Mutating a nanobody against a DUF86 protein

The target is a DUF86 domain-containing protein from Burkholderiaceae: MPTAGERCEHVLEAIDRISAYVNGSDEQAFLQNDVLRDACYYRFVVIGEAADCLCRDCSNEISQLRGQHPGLAMGLSFAHKLRTRLAHIYHHVDPTIVWATIQKDLPQLRADIIALRSLLP

The starting binder is a 118-residue nanobody: EVQLVESGGGLVQPGGSLTLSCAASGFTFSLAIMAWYRQAPGKKRELVAGVNSVDLTLYMDSVKGRFTISRDNAKNSVYLQMNSLRAEDTAVYYCAATVARRGSQTYWGQGTLVTVSS

Folding the sequences together gives this model.
Amino acid sequence: MPTAGERCEHVLEAIDRISAYVNGSDEQAFLQNDVLRDACYYRFVVIGEAADCLCRDCSNEISQLRGQHPGLAMGLSFAHKLRTRLAHIYHHVDPTIVWATIQKDLPQLRADIIALRSLLP
Amino acid sequence: EVQLVESGGGLVQPGGSLTLSCAASGFTFSLAIMAWYRQAPGKKRELVAGVNSVDLTLYMDSVKGRFTISRDNAKNSVYLQMNSLRAEDTAVYYCAATVARRGSQTYWGQGTLVTVSS
Repeated sequence: MPTAGERCEHVLEAIDRISAYVNGSDEQAFLQNDVLRDACYYRFVVIGEAADCLCRDCSNEISQLRGQHPGLAMGLSFAHKLRTRLAHIYHHVDPTIVWATIQKDLPQLRADIIALRSLLP
Repeated sequence: EVQLVESGGGLVQPGGSLTLSCAASGFTFSLAIMAWYRQAPGKKRELVAGVNSVDLTLYMDSVKGRFTISRDNAKNSVYLQMNSLRAEDTAVYYCAATVARRGSQTYWGQGTLVTVSS
């Protein structure tokens, strides 16, 4: 089973892959490109799975970071929620929500995960 | 100046309902994660429900199916509809706004008391 530190690395790698995939794209290009969306969706599944495990396994470290990274706990929970929605075949996620998550939420999650990683072996 | 003003708390019987409201100003509301937290006497403040900038929601397990968080970006407001209230829901409820910029910053309201009692 991956360590908590390895799960942080999985999140960071997945975020960076999403950033690379969408580099140079706008929202309309994202909405019209099924292959791009599928690639991003898979990375969100990776992020959400790791996020769920980090919530369970790193509660002390997340609590230590509340002063400087107060959004980390909620960011992990939202990542897991998005993964859960993407995994359900009969509950399609609106791709505009995914695009907005990439643009608005992933940069902060990345910074918060770097801080969490620094507290782990 | 950031302001979060809660309202709607009060005394309610078990099984009853309340709607909490939070009016926000002084920040870009549509970009914030909005949340309700609660703190019972002698307990740590705990997340009750959150809604992010893209209307994804989350709830603590004990309130799922009973509470609904929603936001209205046009009114800079977030709401918590609380149904089927139980004595364990008694707490001071706080509105919180987290703005994700260079290490998150969270702003808090002063809180509104919800008492569930016969």

The site is mostly helical. It offers a nonpolar surface around target Pro70, Met74, Phe78 and Ile97, along with the polar side chains of target Arg85, Lys104 and Gln108. The nanobody meets it with its three binding loops, CDR1 to CDR3, and part of its framework. Numbering is sequential along each chain and follows no antibody scheme.

All structures and binding effects here come from computation rather than experiment. Each design is made from and compared with the reference, the best binder so far, which is initially the starting nanobody.

1. Binder Val54, in CDR2, rests against target Ile97 and Ala100. Is mutating valine 54 to leucine predicted to strengthen or weaken binding? It is predicted to weaken it, so valine stays. No reliable pose emerges, but the longer leucine may fit this spot less neatly.

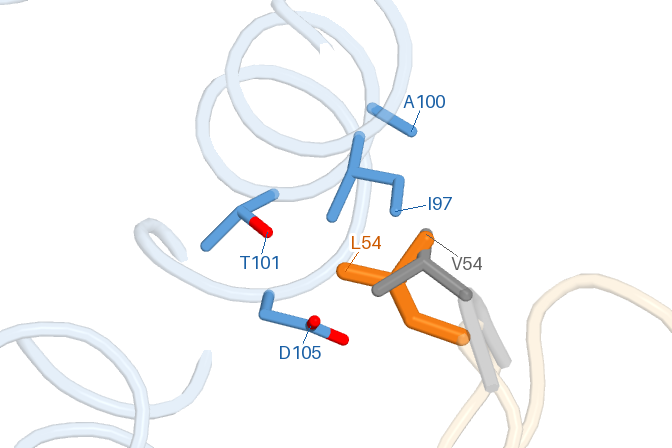
Valine 54 to leucine near target Ile97 and Ala100, with the old side chain gray, the new one orange and target residues blue. Each close-up shows one of several predicted models, with close polar atoms joined by dashes; the description keeps to bonds found in a majority of the models.

2. Binder Asn52, also in CDR2, lies against target Phe78. Is asparagine 52 to aspartate good or bad news for binding? It is very bad news in the prediction, and asparagine stays. The new contacts are uncertain. Since the two residues are nearly the same shape, the likely cost is a charge placed beside a nonpolar ring.

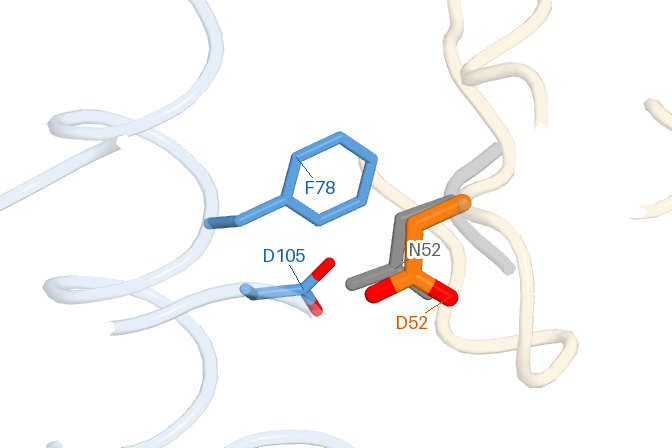
Asparagine 52 to aspartate, with target Phe78 and Asp105.

3. Binder Leu56, in CDR2, touches target Phe78 and Arg85. What verdict describes the predicted effect of leucine 56 to glutamine? Decline. The reference stands, and the variant cannot be placed with confidence. A neutral amide may give up nonpolar contact without gaining enough in return.

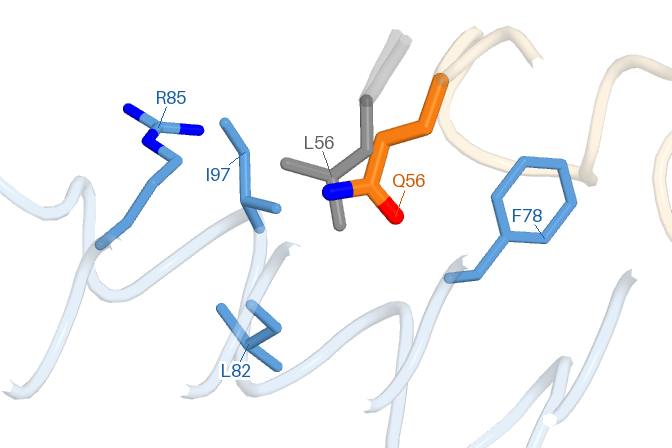
Leucine 56 to glutamine, with target Phe78, Leu82 and Arg85.

4. Binder Ser104, in CDR3, only grazes target Gln68, Pro70, Gly71, Gln108 and Asp112. Would serine 104 to phenylalanine make the nanobody bind any differently from the reference? Yes, it is expected to bind more weakly, so serine stays. The pose is unresolved, though a large ring may be ill suited to this fairly polar patch.

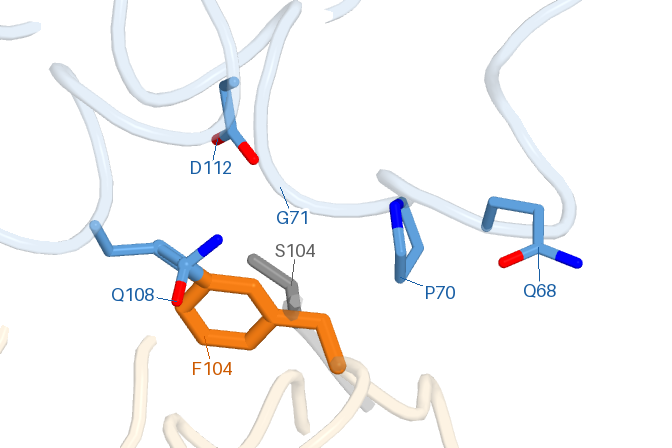
Serine 104 to phenylalanine, with target Gln68, Pro70, Gln108 and Asp112.

5. Is asparagine 52 to isoleucine, at the binder's contact with target Phe78, predicted to strengthen or weaken binding? It is predicted to weaken it greatly, and the mutation is dropped. There is no dependable structure to inspect. Despite the aromatic neighbor, the position may need asparagine's polarity or shape.

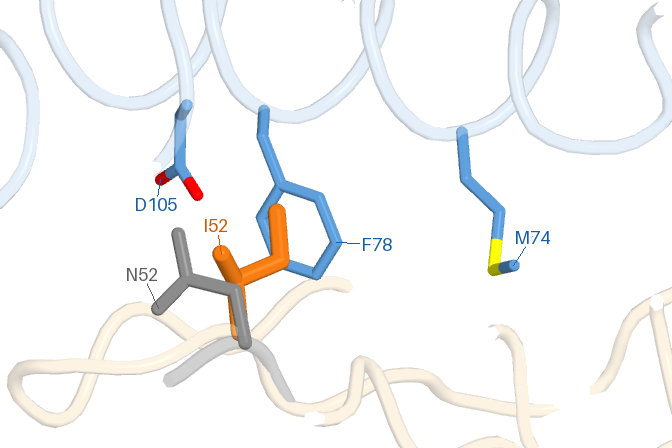
Asparagine 52 to isoleucine, laid onto the earlier pose, with target Met74, Phe78 and Asp105.

6. Binder Leu31, in CDR1, leans on target Lys104, while binder Ala100, in CDR3, brushes target Gln108. Is leucine 31 to tryptophan together with alanine 100 to glycine good or bad news? It is good news for predicted binding, and this design becomes the reference. Both positions keep their partners. The broad indole may cover more of the lysine's hydrocarbon stem, or glycine may let CDR3 settle better, but the credit cannot be divided.

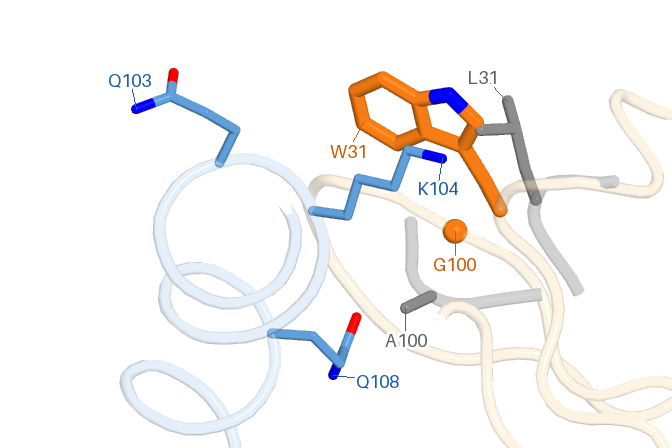
Leucine 31 to tryptophan and alanine 100 to glycine, with target Gln103, Lys104 and Gln108.

7. Binder Leu56 now touches target Phe78, Leu82 and Arg85. What is the computed consequence of leucine 56 to glutamate? Decline. The reference is unchanged. Glu56 keeps the Phe78 contact and forms a salt bridge with Arg85, but leaves Leu82. Elsewhere, binder Ile33 loses target Phe78 and binder Val54 loses target Ala100. Binder Tyr37 gains a hydrogen bond to the backbone of target Pro70, while binder Lys44 comes against the similarly charged target Arg66. The losses and this repulsion may outweigh the new bonds.

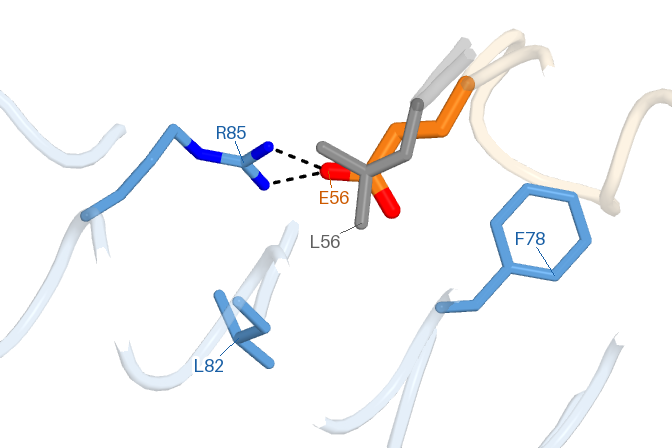
Leucine 56 to glutamate, with target Phe78, Leu82 and Arg85.

8. Binder Ala35, in CDR1, sits against target Met74. Would alanine 35 to valine change binding? Yes, modelled binding is stronger, and valine joins the reference. Val35 itself only skims target Pro70 and Gly71, but binder framework residue Tyr37 now meets target Arg66 and Pro70 and hydrogen-bonds to the proline's backbone. Binder Ile33 and Leu56 lose target Phe78 and Arg85, respectively. The benefit seems indirect, arising from how the framework is seated.

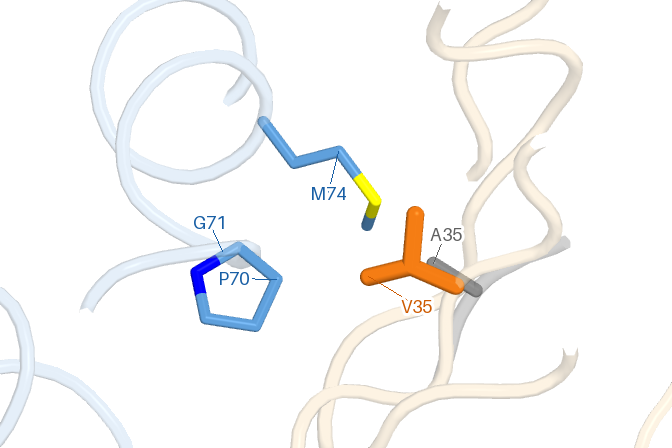
Alanine 35 to valine, with the old binder laid onto the new pose, beside target Pro70, Gly71 and Met74.

9. Binder Trp31 lies along target Lys104. Is tryptophan 31 to glutamate predicted to strengthen or weaken binding? It is predicted to weaken it sharply, so tryptophan stays. Although opposite in charge to the lysine, Glu31 makes no lasting target contact. Nonpolar surface probably matters more here than charge pairing.

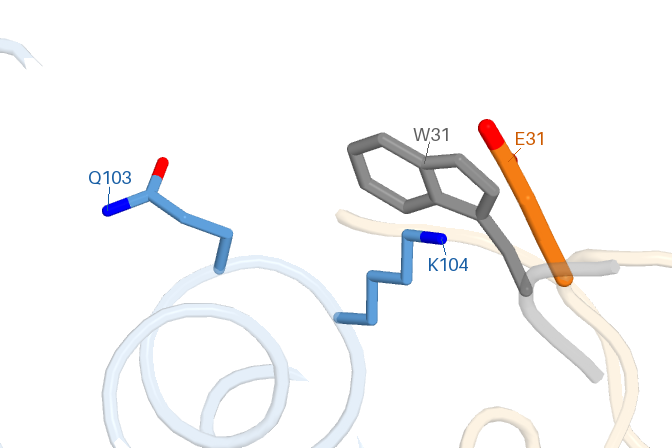
Tryptophan 31 to glutamate, with target Gln103 and Lys104.

10. Binder Trp31 contacts target Lys104, and the backbone of binder Gly100 now hydrogen-bonds to target Gln108. Is reverting tryptophan 31 to leucine and glycine 100 to alanine good or bad news? It is very bad news for predicted binding, and the reference holds. No trustworthy pose is found. The tryptophan and glycine pair apparently still matters with Val35 present, though their separate shares remain unknown.

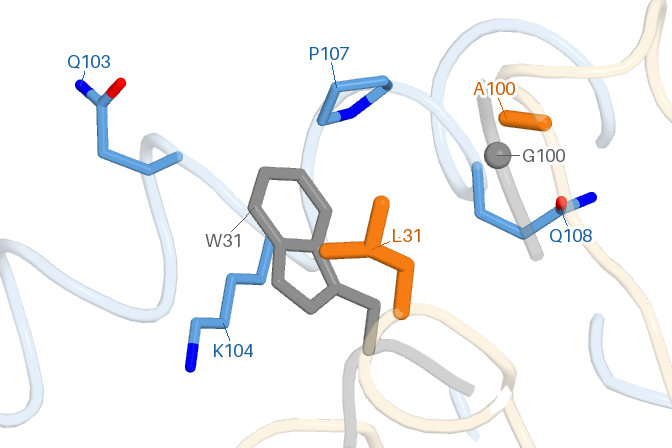
Tryptophan 31 to leucine and glycine 100 to alanine, with target Lys104, Pro107 and Gln108.

11. In CDR3, binder Thr98 touches target Pro70 and Gln108, and binder Ser104 hydrogen-bonds to that glutamine. Which word sums up the predicted effect of threonine 98 to serine with serine 104 to glycine? Decline. Neither is kept. Ser98 retains target Gln108 and hydrogen-bonds to the backbone of target Gly71, but loses Pro70. Gly104 merely brushes target Gln108 and Ala111. The missing methyl group, the missing hydroxyl or both could be responsible.

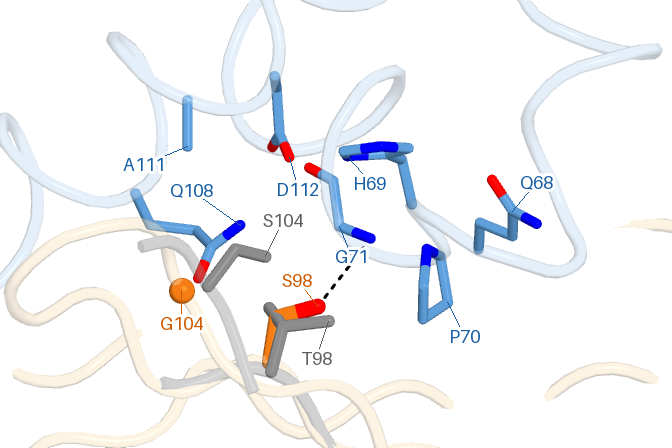
Threonine 98 to serine and serine 104 to glycine, with target Pro70, Gly71, Gln108 and Ala111.

12. Binder Ser53, in CDR2, nestles against target Lys104 and hydrogen-bonds to target Asp105. Would serine 53 to arginine alter binding relative to the reference? Yes, predicted binding is far weaker, and serine stays. The arrangement is uncertain, but arginine may be too long for the space and would bring positive charge near the lysine.

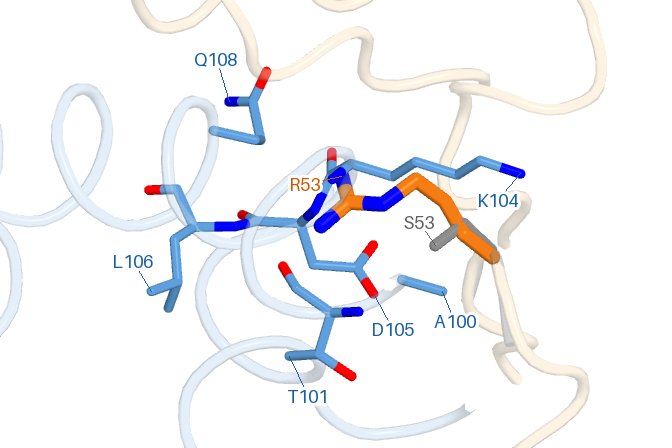
Serine 53 to arginine, laid onto the earlier pose, with target Thr101, Lys104 and Asp105.

13. Is serine 53 to glycine, at the same contact with target Lys104 and Asp105, predicted to strengthen or weaken binding? It is predicted to weaken it greatly, so serine again stays. No pose is reliable. With both a larger and a smaller residue faring badly, the hydroxyl's bond to the aspartate looks important.

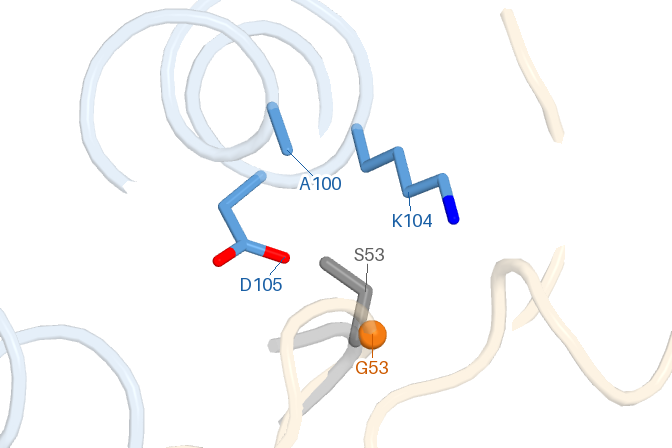
Serine 53 to glycine, with target Ala100, Lys104 and Asp105.

14. Binder Asn52 touches target Phe78, and binder Val54 touches target Ile97. Is asparagine 52 to glycine with valine 54 to tyrosine good or bad news? The prediction is very bad news, and both are discarded. The complex is too uncertain to show why. Losing the amide, loosening CDR2 or adding a bulky ring could each contribute.

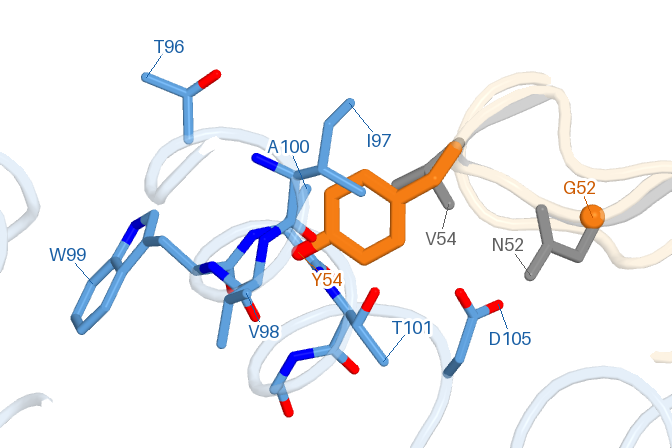
Asparagine 52 to glycine and valine 54 to tyrosine, laid onto the earlier pose, with target Ile97, Ala100, Thr101 and Asp105.

15. Binder Gly50, in CDR2, makes only faint contact with target Met74. What does glycine 50 to tryptophan do to modelled binding? Decline, and a steep one, so glycine remains. The variant has no convincing pose. There is probably too little room for an indole between the nanobody and this helix.

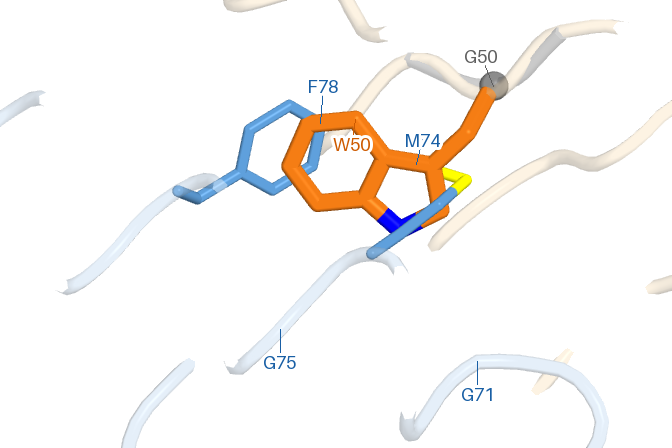
Glycine 50 to tryptophan, laid onto the earlier pose, with target Gly71, Met74, Gly75 and Phe78.

16. Binder Val35 skims target Pro70 and Gly71, while binder Arg102, in CDR3, has no consistent target partner. Would valine 35 to alanine with arginine 102 to tyrosine change binding? Yes, it is expected to be weaker, and the reference stands. The pose shifts: Ala35 returns to target Met74, binder Leu56 picks up target Leu82, and binder Tyr37 loses target Arg66 and Pro70. Tyr102 finds no steady contact. Undoing design 8 is the likelier cause, although the tyrosine cannot be ruled out.

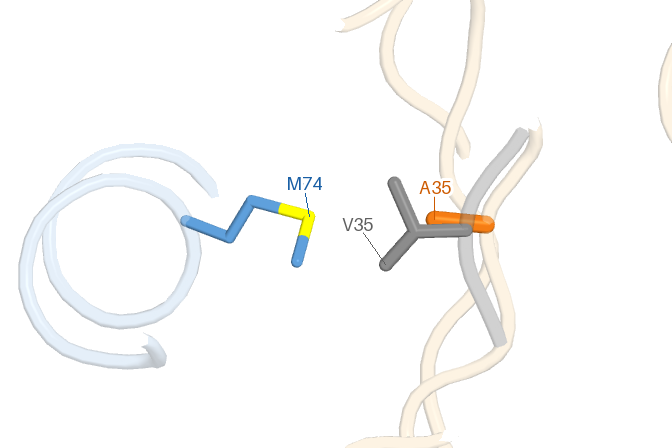
Valine 35 to alanine, with the old binder laid onto the new pose, beside target Met74.

17. Is valine 35 to leucine, where the binder lightly meets target Pro70 and Gly71, predicted to strengthen or weaken binding? It is predicted to strengthen it, and leucine enters the reference. Leu35 makes full contact with the proline. Its extra reach probably closes a gap between two nonpolar surfaces.

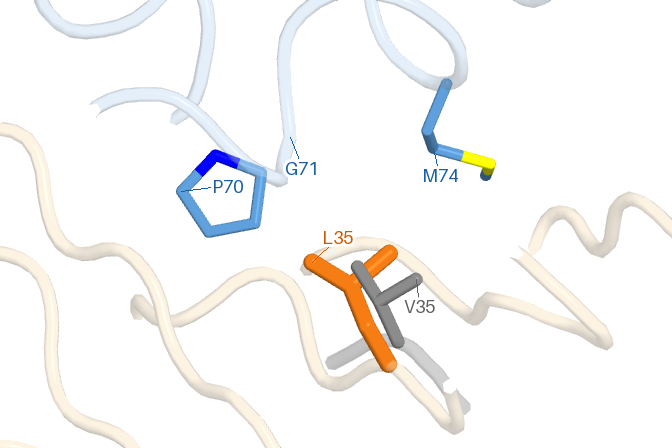
Valine 35 to leucine, with target Pro70, Gly71 and Met74.

18. Binder Asn52 now rests on target Met74. Is asparagine 52 to leucine good or bad news? It is very bad news for computed binding, and asparagine stays. Leu52 touches both target Met74 and Phe78, but binder Ile33, Lys44 and Val54 lose target Met74, Arg66 and Ile97, respectively. Given the aspartate and isoleucine results, the neutral amide may support a loop shape on which other contacts depend.

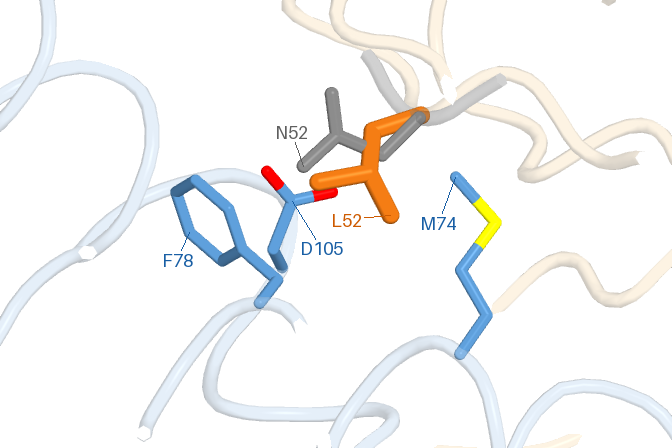
Asparagine 52 to leucine, with target Met74, Phe78 and Asp105.

19. In this reference, binder Leu56 touches only target Phe78. What verdict describes the predicted effect of leucine 56 to glutamate here? Improvement. This design becomes the reference. Glu56 keeps Phe78 and forms a salt bridge with target Arg85, now without losses elsewhere. The sequence differs from design 7 only in having leucine instead of alanine at position 35, which may seat the nanobody so that the bridge comes at little cost.

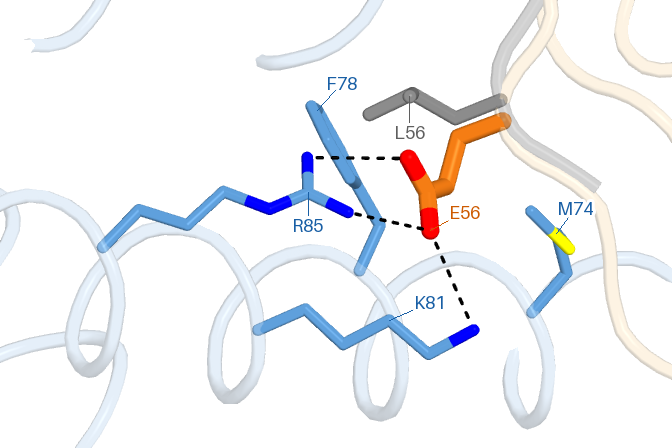
Leucine 56 to glutamate, with target Phe78, Lys81 and Arg85.

Design 19 is the best overall, with a confidently modelled interface and far better predicted binding than the start. It carries leucine 31 to tryptophan, alanine 35 to leucine, leucine 56 to glutamate and alanine 100 to glycine.

Its sequence is: EVQLVESGGGLVQPGGSLTLSCAASGFTFSWAIMLWYRQAPGKKRELVAGVNSVDETLYMDSVKGRFTISRDNAKNSVYLQMNSLRAEDTAVYYCAATVGRRGSQTYWGQGTLVTVSS

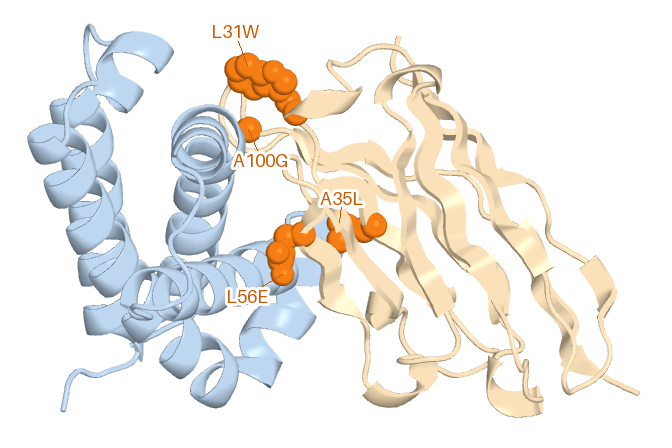
The final complex, with the target pale blue, the binder pale orange and the side chains that differ from the start as orange spheres.

The predictions favor a binder that combines nonpolar contact around target Pro70, Met74 and Phe78 with well-placed polar bonds. Leucine is the best residue tried at binder position 35, reaching target Pro70 alongside binder Tyr37, Thr106 and Trp108, while binder Ile33 and Leu58 cover target Met74. With that leucine present, glutamate is favored at binder position 56, opposite target Arg85. Binder Trp31, against target Lys104, is favored as a pair with binder Gly100.

Elsewhere the predictions favor compact side chains. In CDR2 these are Gly50, a neutral Asn52, Ser53 for its bond to target Asp105, and Val54 against target Phe78 and Ile97. In CDR3, Thr98 and Ser104 end up hydrogen-bonded to target Gln108 and Asp112, respectively. The predictions argue against added bulk at binder positions 50, 53, 54 and 104, glycine at 53, glutamate at 31, and exchanging Asn52 for an acidic or hydrophobic residue. They also warn against adding a charge merely because its opposite lies nearby, since even a formed salt bridge appears to help only when the surrounding contacts survive.